Side-chain edits in a minibinder against a PadR family regulator

The target is a DNA-binding PadR family transcriptional regulator from Selenomonadales.

Target sequence: MRLTNKEKKVWIKHITGLLILRILKDRPAYGNQIADEIKRETQETINPNPNFIYPLLREMEENGYVEGSWENPNTRGKRIYTIAESGFVYFEQLKEAAQAKFLELERRQKLIRRFLFEE

Starting binder sequence: MTDDEAREEFEELLDDITVLLAALNLDRALHSGDDTSDEIMDKAIAMAEGVRPASYAEFERLIEEKNQ

A model of the two together, with the target as the first chain:
């Protein structure tokens, strides 16, 4: 099944959301700390743009997967995020979906390699 | 598997790779300062999609070589 552009965007969000939730399972964090940790853990191969990661965090908060609060309610300078109860369930759903996708990708790569190069 | 079945499998593989490449390119030079999250993803996907014609050409060359 070919992926539509909309479906590709959903998967981009799922990959990033999985990384966000894995970090927040360990401890609460500010948005910039989440971005820095994703960059560090992926050895700088994924470096989320602020114009992408902050709207994604807001979307996840609106869906109930994370909870945010202002460090200083008067200035609203930094927003600290914690994983919500439903976020743990969502993490497992994203992880299972990602695992299934990687298994299918591996199956497909092996099938094509055999088709092209083996007798 | 037939050549056409292999082409279909290759197309689906390229879709998965496009998503991964787009995720890798979210941070950059692919956006202007006003871009929304959706526009950033559009640009990242378009950049990743830009390599597909060469990938298809190489895949077709390998099928032709295999059939000789």
């Amino acid at each position: 099944m070919r992926l539509t552009n909309k479906e590709k965007k959903v998967w981009i969000k799922h990959i990033t959301g999985l990384l966000i939730l894995r970090i927040l399972k360990d401890r609460p964090a500010y948005g910039n700390q989440i971005a820095d940790e994703i960059k560090r853990e992926t050895q700088e191969t994924i470096n989320p743009n602020p114009n992408f990661i902050y709207p994604l965090l807001r979307e996840m908060e609106e869906n109930g997967y994370v909870e945010g609060s202002w460090e200083n309610p008067n200035t609203r300078g930094k927003r600290i995020y914690t994983i919500a109860e439903s976020g743990f369930v969502y993490f497992e759903q994203l992880k299972e979906a990602a695992q299934a996708k990687f298994l299918e990708l591996e199956r497909r790569q092996k099938l094509i390699r055999r088709f092209l190069f083996e007798e | 598997m037939t050549d056409d079945e292999a082409r279909e499998e290759f197309e689906e593989l390229l879709d998965d790779i496009t998503v991964l490449l787009a995720a890798l390119n979210l941070d950059r030079a692919l956006h202007s300062g006003d871009d929304t999250s959706d526009e950033i993803m559009d640009k990242a996907i378009a950049m990743a999609e830009g390599v597909r014609p060469a990938s298809y050409a190489e895949f077709e060359r390998l099928i032709e070589e295999k059939n000789q």

All structures and effects on binding described here are computed predictions, not measurements.

Round 1. Is leucine in place of Phe59, in the binder's second helix, likely to make the binder stickier toward the target?

Result: No, it is predicted to be far less sticky. Phe59 rests against the target's Leu116, and with leucine there the binder has no reliably predicted position on the target. Leucine is still hydrophobic but smaller, so this spot may need the bulk or flat face of a ring. The starting design remains the parent sequence, the best so far and the one that receives each new edit.

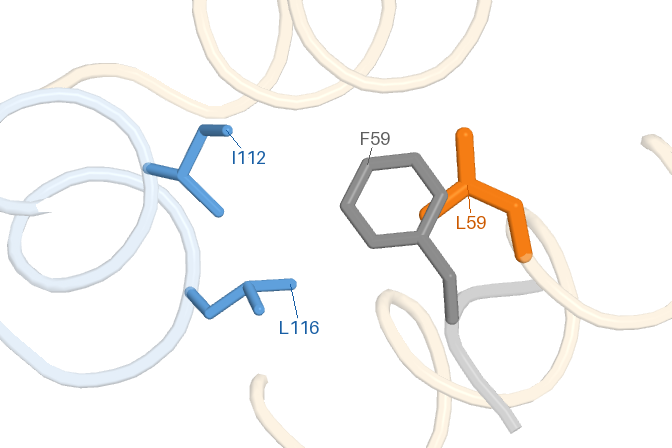
Leucine in place of binder Phe59 beside target Ile112 and Leu116, with the old side chain gray, the new one orange and target residues blue. These views use one predicted model apiece and draw its polar contacts as dashes; a bond that most other predictions lack is treated as absent in the text.

Round 2. Does the binder gain or lose affinity with alanine in place of Asp38, in its second helix?

Result: It loses a great deal of predicted affinity. Asp38 forms a salt bridge with the target's Lys9, which alanine's uncharged methyl group cannot do. No convincing complex emerges for the variant, suggesting that this charge pair helps anchor the helix. The edit is dropped.

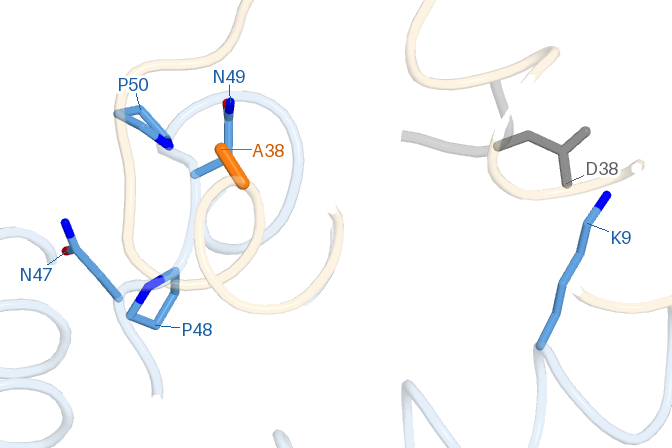
Alanine in place of binder Asp38, with target Lys9 and the loop from Asn47 to Pro50.

Round 3. Any binding penalty from proline in place of Asp42, one turn further along the binder's second helix?

Result: Yes, a large predicted penalty. Asp42 also pairs with the target's Lys9, whereas the proline variant cannot be placed with confidence. Proline both removes the charge and lacks the backbone NH that a helix uses for hydrogen bonding, so either effect could be responsible. Asp42 stays.

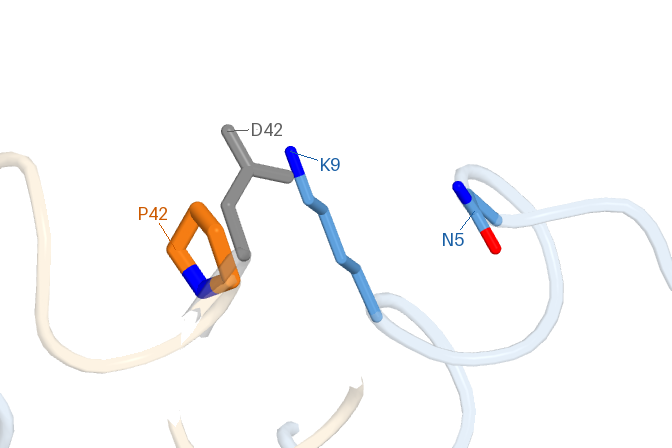
Proline in place of binder Asp42, with target Asn5 and Lys9.

Round 4. How does glutamine in place of Glu11, in the binder's first helix, look for binding?

Result: Poor; predicted binding deteriorates sharply. Glu11 lies against the target's Arg2 and forms a salt bridge with it, while the variant's docking is uncertain. Glutamine has nearly the same shape but is neutral, which points to the negative charge as the feature that matters. The parent sequence keeps Glu11.

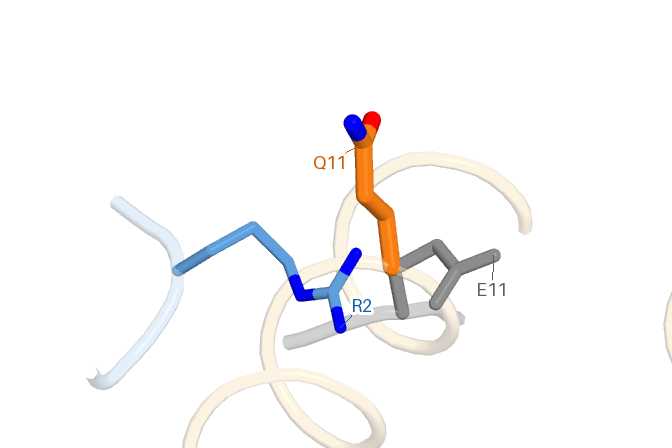
Glutamine in place of binder Glu11, with target Arg2.

Round 5. Is asparagine in place of Asp35, in the loop between the binder's helices, likely to make the binder stickier?

Result: No, predicted binding is about the same. Either side chain only grazes the target's Asn51. This edit also swaps an acid for its amide, but here there is no salt bridge to the target to lose, which may explain the tolerance. It is not carried forward.

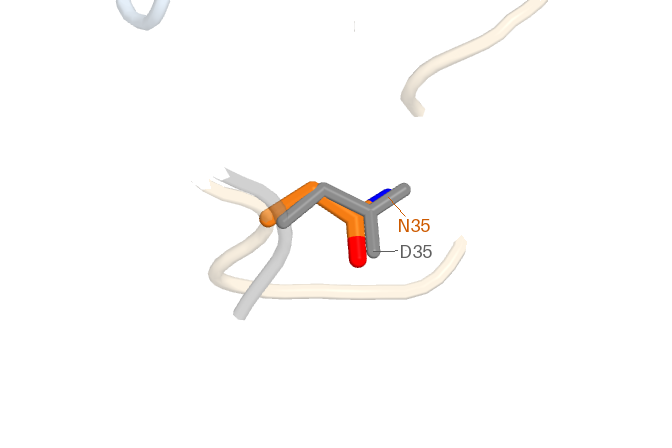
Asparagine in place of binder Asp35, with no target residue near enough to show.

Round 6. Does the binder gain or lose affinity with asparagine in place of Ile45, in its second helix?

Result: Its computed affinity falls steeply. Ile45 nestles against the target's Lys8, Lys9 and Ile12, and the variant has no well-defined bound arrangement. Lysine has a hydrocarbon stem beneath its charged tip, so these residues probably offer a greasy surface that suits polar asparagine poorly. Ile45 is retained.

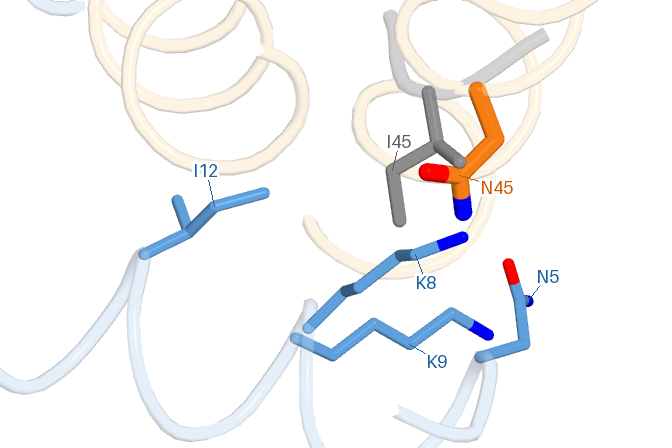
Asparagine in place of binder Ile45, with target Asn5, Lys8, Lys9 and Ile12.

Round 7. Any binding penalty from methionine in place of Ser37, near the start of the binder's second helix?

Result: None; it is a predicted bonus. Ser37 touches the target's Phe52 and Pro55. Methionine keeps those contacts and extends to the target's Lys13 and Leu56. Its long, flexible, nonpolar side chain seems to cover a largely hydrophobic patch that serine is too short to fill. The Met37 variant becomes the parent sequence.

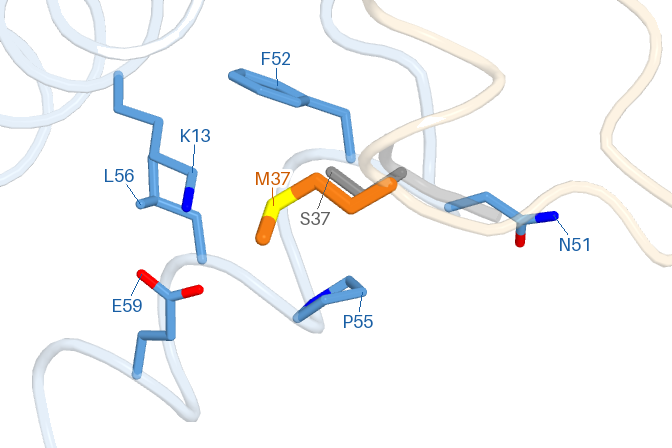
Methionine in place of binder Ser37, with target residues including Lys13, Phe52, Pro55 and Leu56.

Round 8. How does lysine in place of Leu26, at the end of the binder's first helix, look for binding?

Result: Poor; modelled binding is far weaker. Leu26 sits against the target's Phe52, but no dependable complex is predicted with lysine. A likely reason is the cost of taking a charged group out of water and setting it on a hydrophobic surface. The parent sequence keeps Leu26.

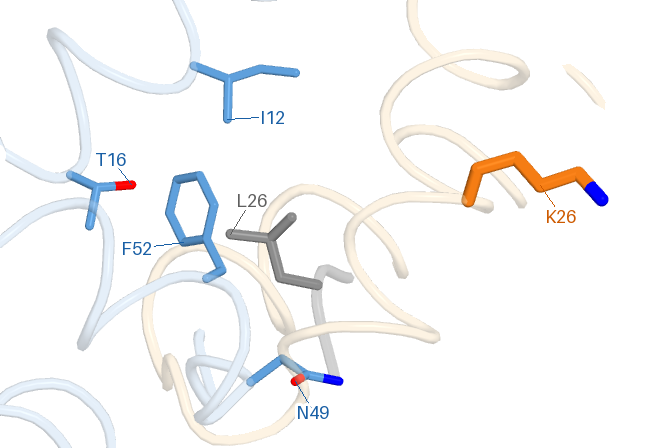
Lysine in place of binder Leu26, with target Ile12, Thr16, Asn49 and Phe52.

Round 9. Is asparagine in place of Ser32, in the binder's loop, likely to make the binder stickier?

Result: No, it is expected to be about as sticky as before. Serine and asparagine both just brush the target's Asn51. Exchanging small polar side chains at the edge of the interface appears to matter little, and Ser32 stays.

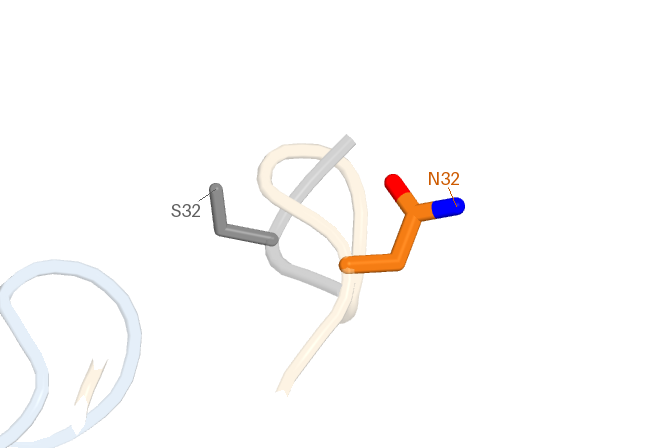
Asparagine in place of binder Ser32, with no target residue close enough to be drawn.

Round 10. Does the binder gain or lose affinity with arginine in place of Lys66, near the end of its second helix?

Result: Neither; predicted affinity is essentially unchanged. Both residues lie along the target's Phe115 and Leu116. Arginine adds a hydrogen bond to the backbone of Phe115, while the one between binder Asp27 and target Asn47 disappears. The gain and loss may offset each other. The edit is not kept.

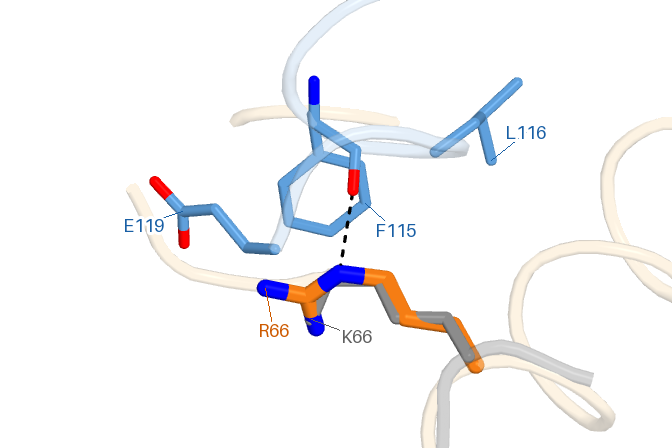
Arginine in place of binder Lys66, with target Phe115, Leu116 and Glu119.

Round 11. Any binding penalty from leucine in place of Asp3, at the start of the binder's first helix?

Result: Yes, a heavy one is predicted. In the parent sequence Asp3 hardly reaches the target's Phe115, yet the leucine variant cannot be confidently positioned. The contacts do not explain this. Aspartate often stabilizes the first turn of a helix, so an effect on the binder's own fold is possible. Asp3 is retained.

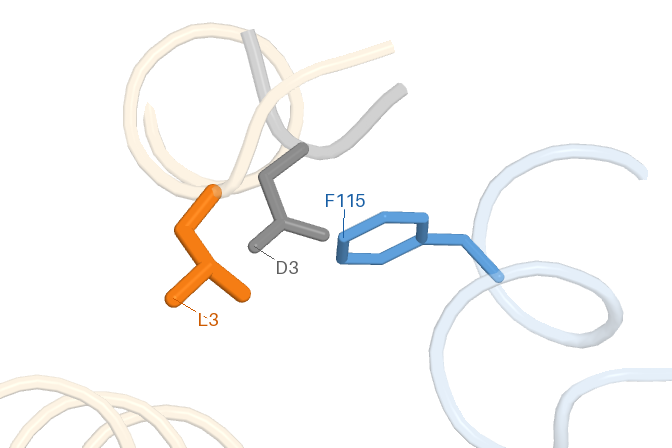
Leucine in place of binder Asp3, with target Phe115.

Round 12. How does proline in place of Arg28, in the binder's loop, look for binding?

Result: Promising: predicted binding improves. Arg28 has no consistent contact with the target, whereas proline fits against the target's loop at Asn47, Asn49 and Pro50. Binder Leu26 also gains a backbone-to-backbone hydrogen bond with target Asn49, although binder Leu24 loses touch with target Ile46, and binder Met41 with target Ile12. Proline's ring restricts the backbone and may hold the loop in a shape that matches the target. Pro28 joins Met37 in the parent sequence.

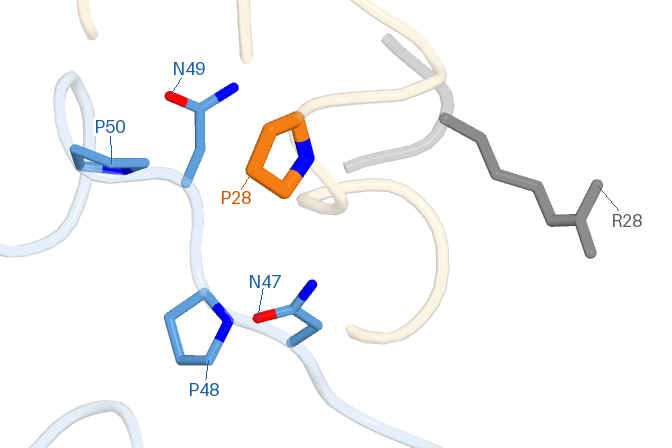
Proline in place of binder Arg28, with target Asn47, Pro48, Asn49 and Pro50.

Round 13. Is glutamine in place of Met41, in the binder's second helix, likely to make the binder stickier?

Result: No, computed binding hardly moves. Met41 contacts the target's Lys9, Lys13 and Phe52. Glutamine gives up Lys13, keeps the others and donates a hydrogen bond to the backbone of Lys9. Its similar length and new polar contact may make up for the lost packing. Met41 stays.

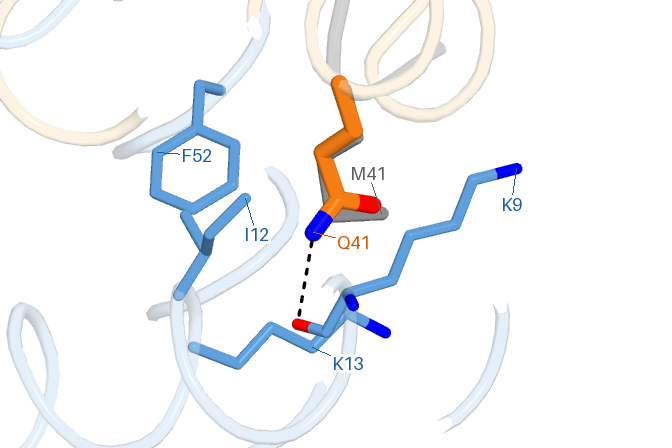
Glutamine in place of binder Met41, with target Lys9, Ile12, Lys13 and Phe52.

Round 14. Does the binder gain or lose affinity with glutamine in place of Asp34, in its loop?

Result: It is predicted to lose affinity by a wide margin. Asp34 only skims the target's Asn51, and the variant yields no trustworthy complex, so direct contacts offer no explanation. The aspartate might help shape the binder's loop. The edit is discarded.

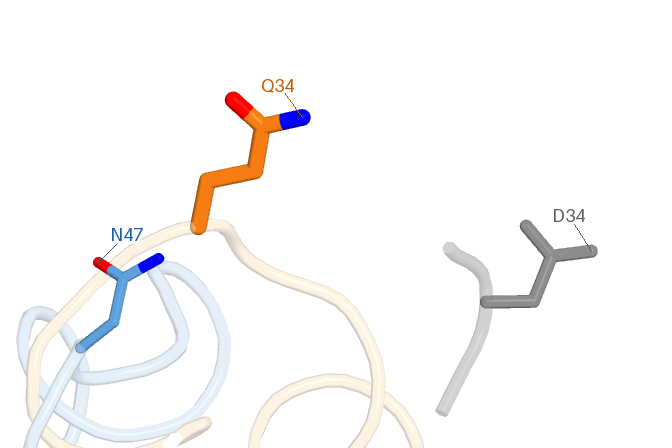
Glutamine in place of binder Asp34, with target Asn47.

Round 15. Any binding penalty from phenylalanine in place of Leu24, in the binder's first helix?

Result: None is predicted, and no bonus either. Leu24 touches the target's Thr45, and the larger ring reaches Ile46 as well. However, binder Glu12 and Asp16 lose their salt bridges to target Arg108, and binder Asp15 loses its bridge to target Lys8. These losses plausibly cancel the extra packing. The parent sequence keeps Leu24.

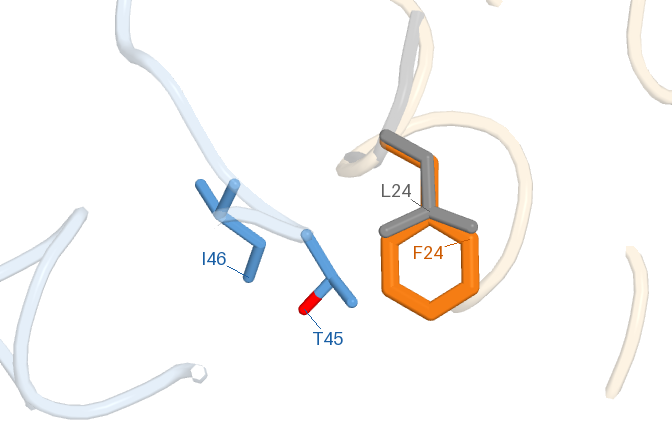
Phenylalanine in place of binder Leu24, with target Thr45 and Ile46.

Round 16. How does glutamate in place of Thr18, in the binder's first helix, look for binding?

Result: Unremarkable, with predicted binding about the same. Thr18 makes only glancing contact with the target's Lys8, while glutamate forms a salt bridge with it. Meanwhile the bridge between binder Glu12 and target Arg108 is lost, so the edit may simply trade one charge pair for another. It is not carried forward.

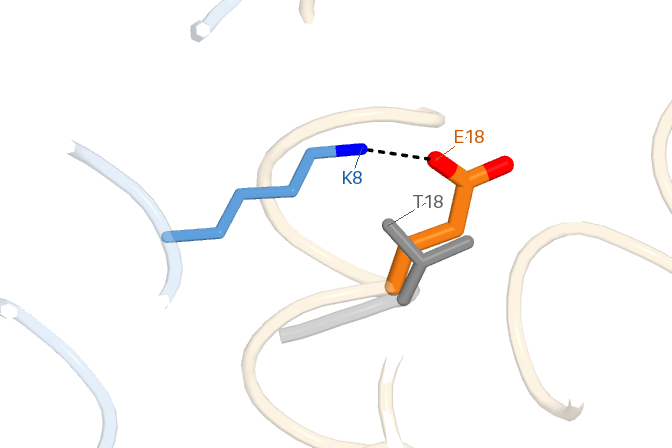
Glutamate in place of binder Thr18, with target Lys8.

Round 17. Is leucine in place of Ala23, in the binder's first helix, likely to make the binder stickier?

Result: Yes, it is predicted to be stickier. Ala23 scarcely reaches the target's Ile46, whereas leucine settles among the target's Ile12, Ile15 and Ile46. The larger nonpolar side chain probably fills a hydrophobic hollow that alanine leaves open. Leu23 enters the parent sequence.

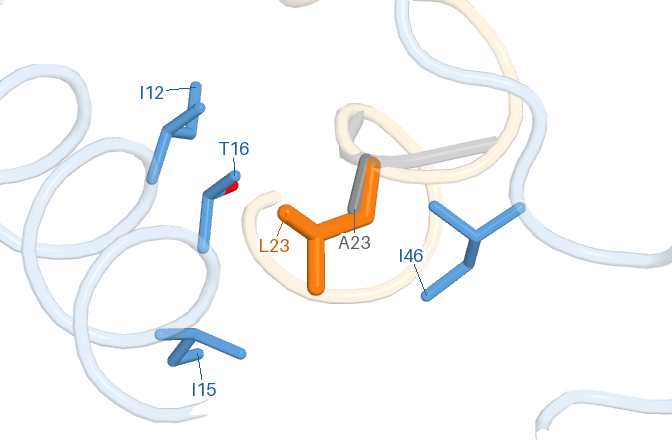
Leucine in place of binder Ala23, with target Ile12, Ile15, Thr16 and Ile46.

The best design overall combines Leu23, Pro28 and Met37, and its predicted binding is far better than that of the starting design, with a confidently modelled interface.

Final binder sequence: MTDDEAREEFEELLDDITVLLALLNLDPALHSGDDTMDEIMDKAIAMAEGVRPASYAEFERLIEEKNQ

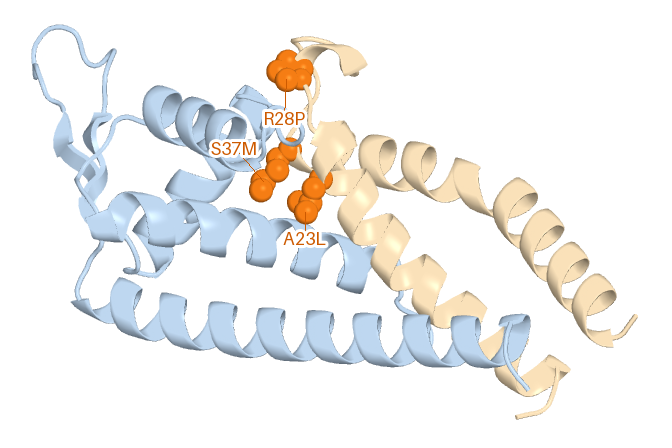
The whole final complex, with the target pale blue, the binder pale orange and the changed side chains of Leu23, Pro28 and Met37 as orange spheres.

For this target, the predictions favor a binder with nonpolar side chains large enough to fill the hydrophobic patches. Binder Leu23 and Ile45 cover the region around target Ile12, binder Leu26 and Met37 meet target Phe52, and binder Phe59 presents a ring to target Ile112 and Leu116. They also favor proline at binder position 28, against the target's loop from Asn47 to Pro50.

Opposite the target's positive charges, the predictions favor acids: binder Glu11 facing Arg2, and binder Asp38 and Asp42 facing Lys9. The binder's Glu9, Glu12, Asp15, Asp16 and Glu49 form further modelled salt bridges, though no round tests them directly.

The edits to avoid, by the same predictions, are neutralizing the acids at binder positions 11 and 38, putting proline at helical position 42, shrinking Phe59, and placing polar or charged side chains at positions 26 and 45. Binder Asp3 and Asp34 also look worth keeping despite their slight contact with the target. An added hydrogen bond, salt bridge or larger ring brings no predicted gain in several variants that also lose other contacts, so each edit is best judged across the whole interface.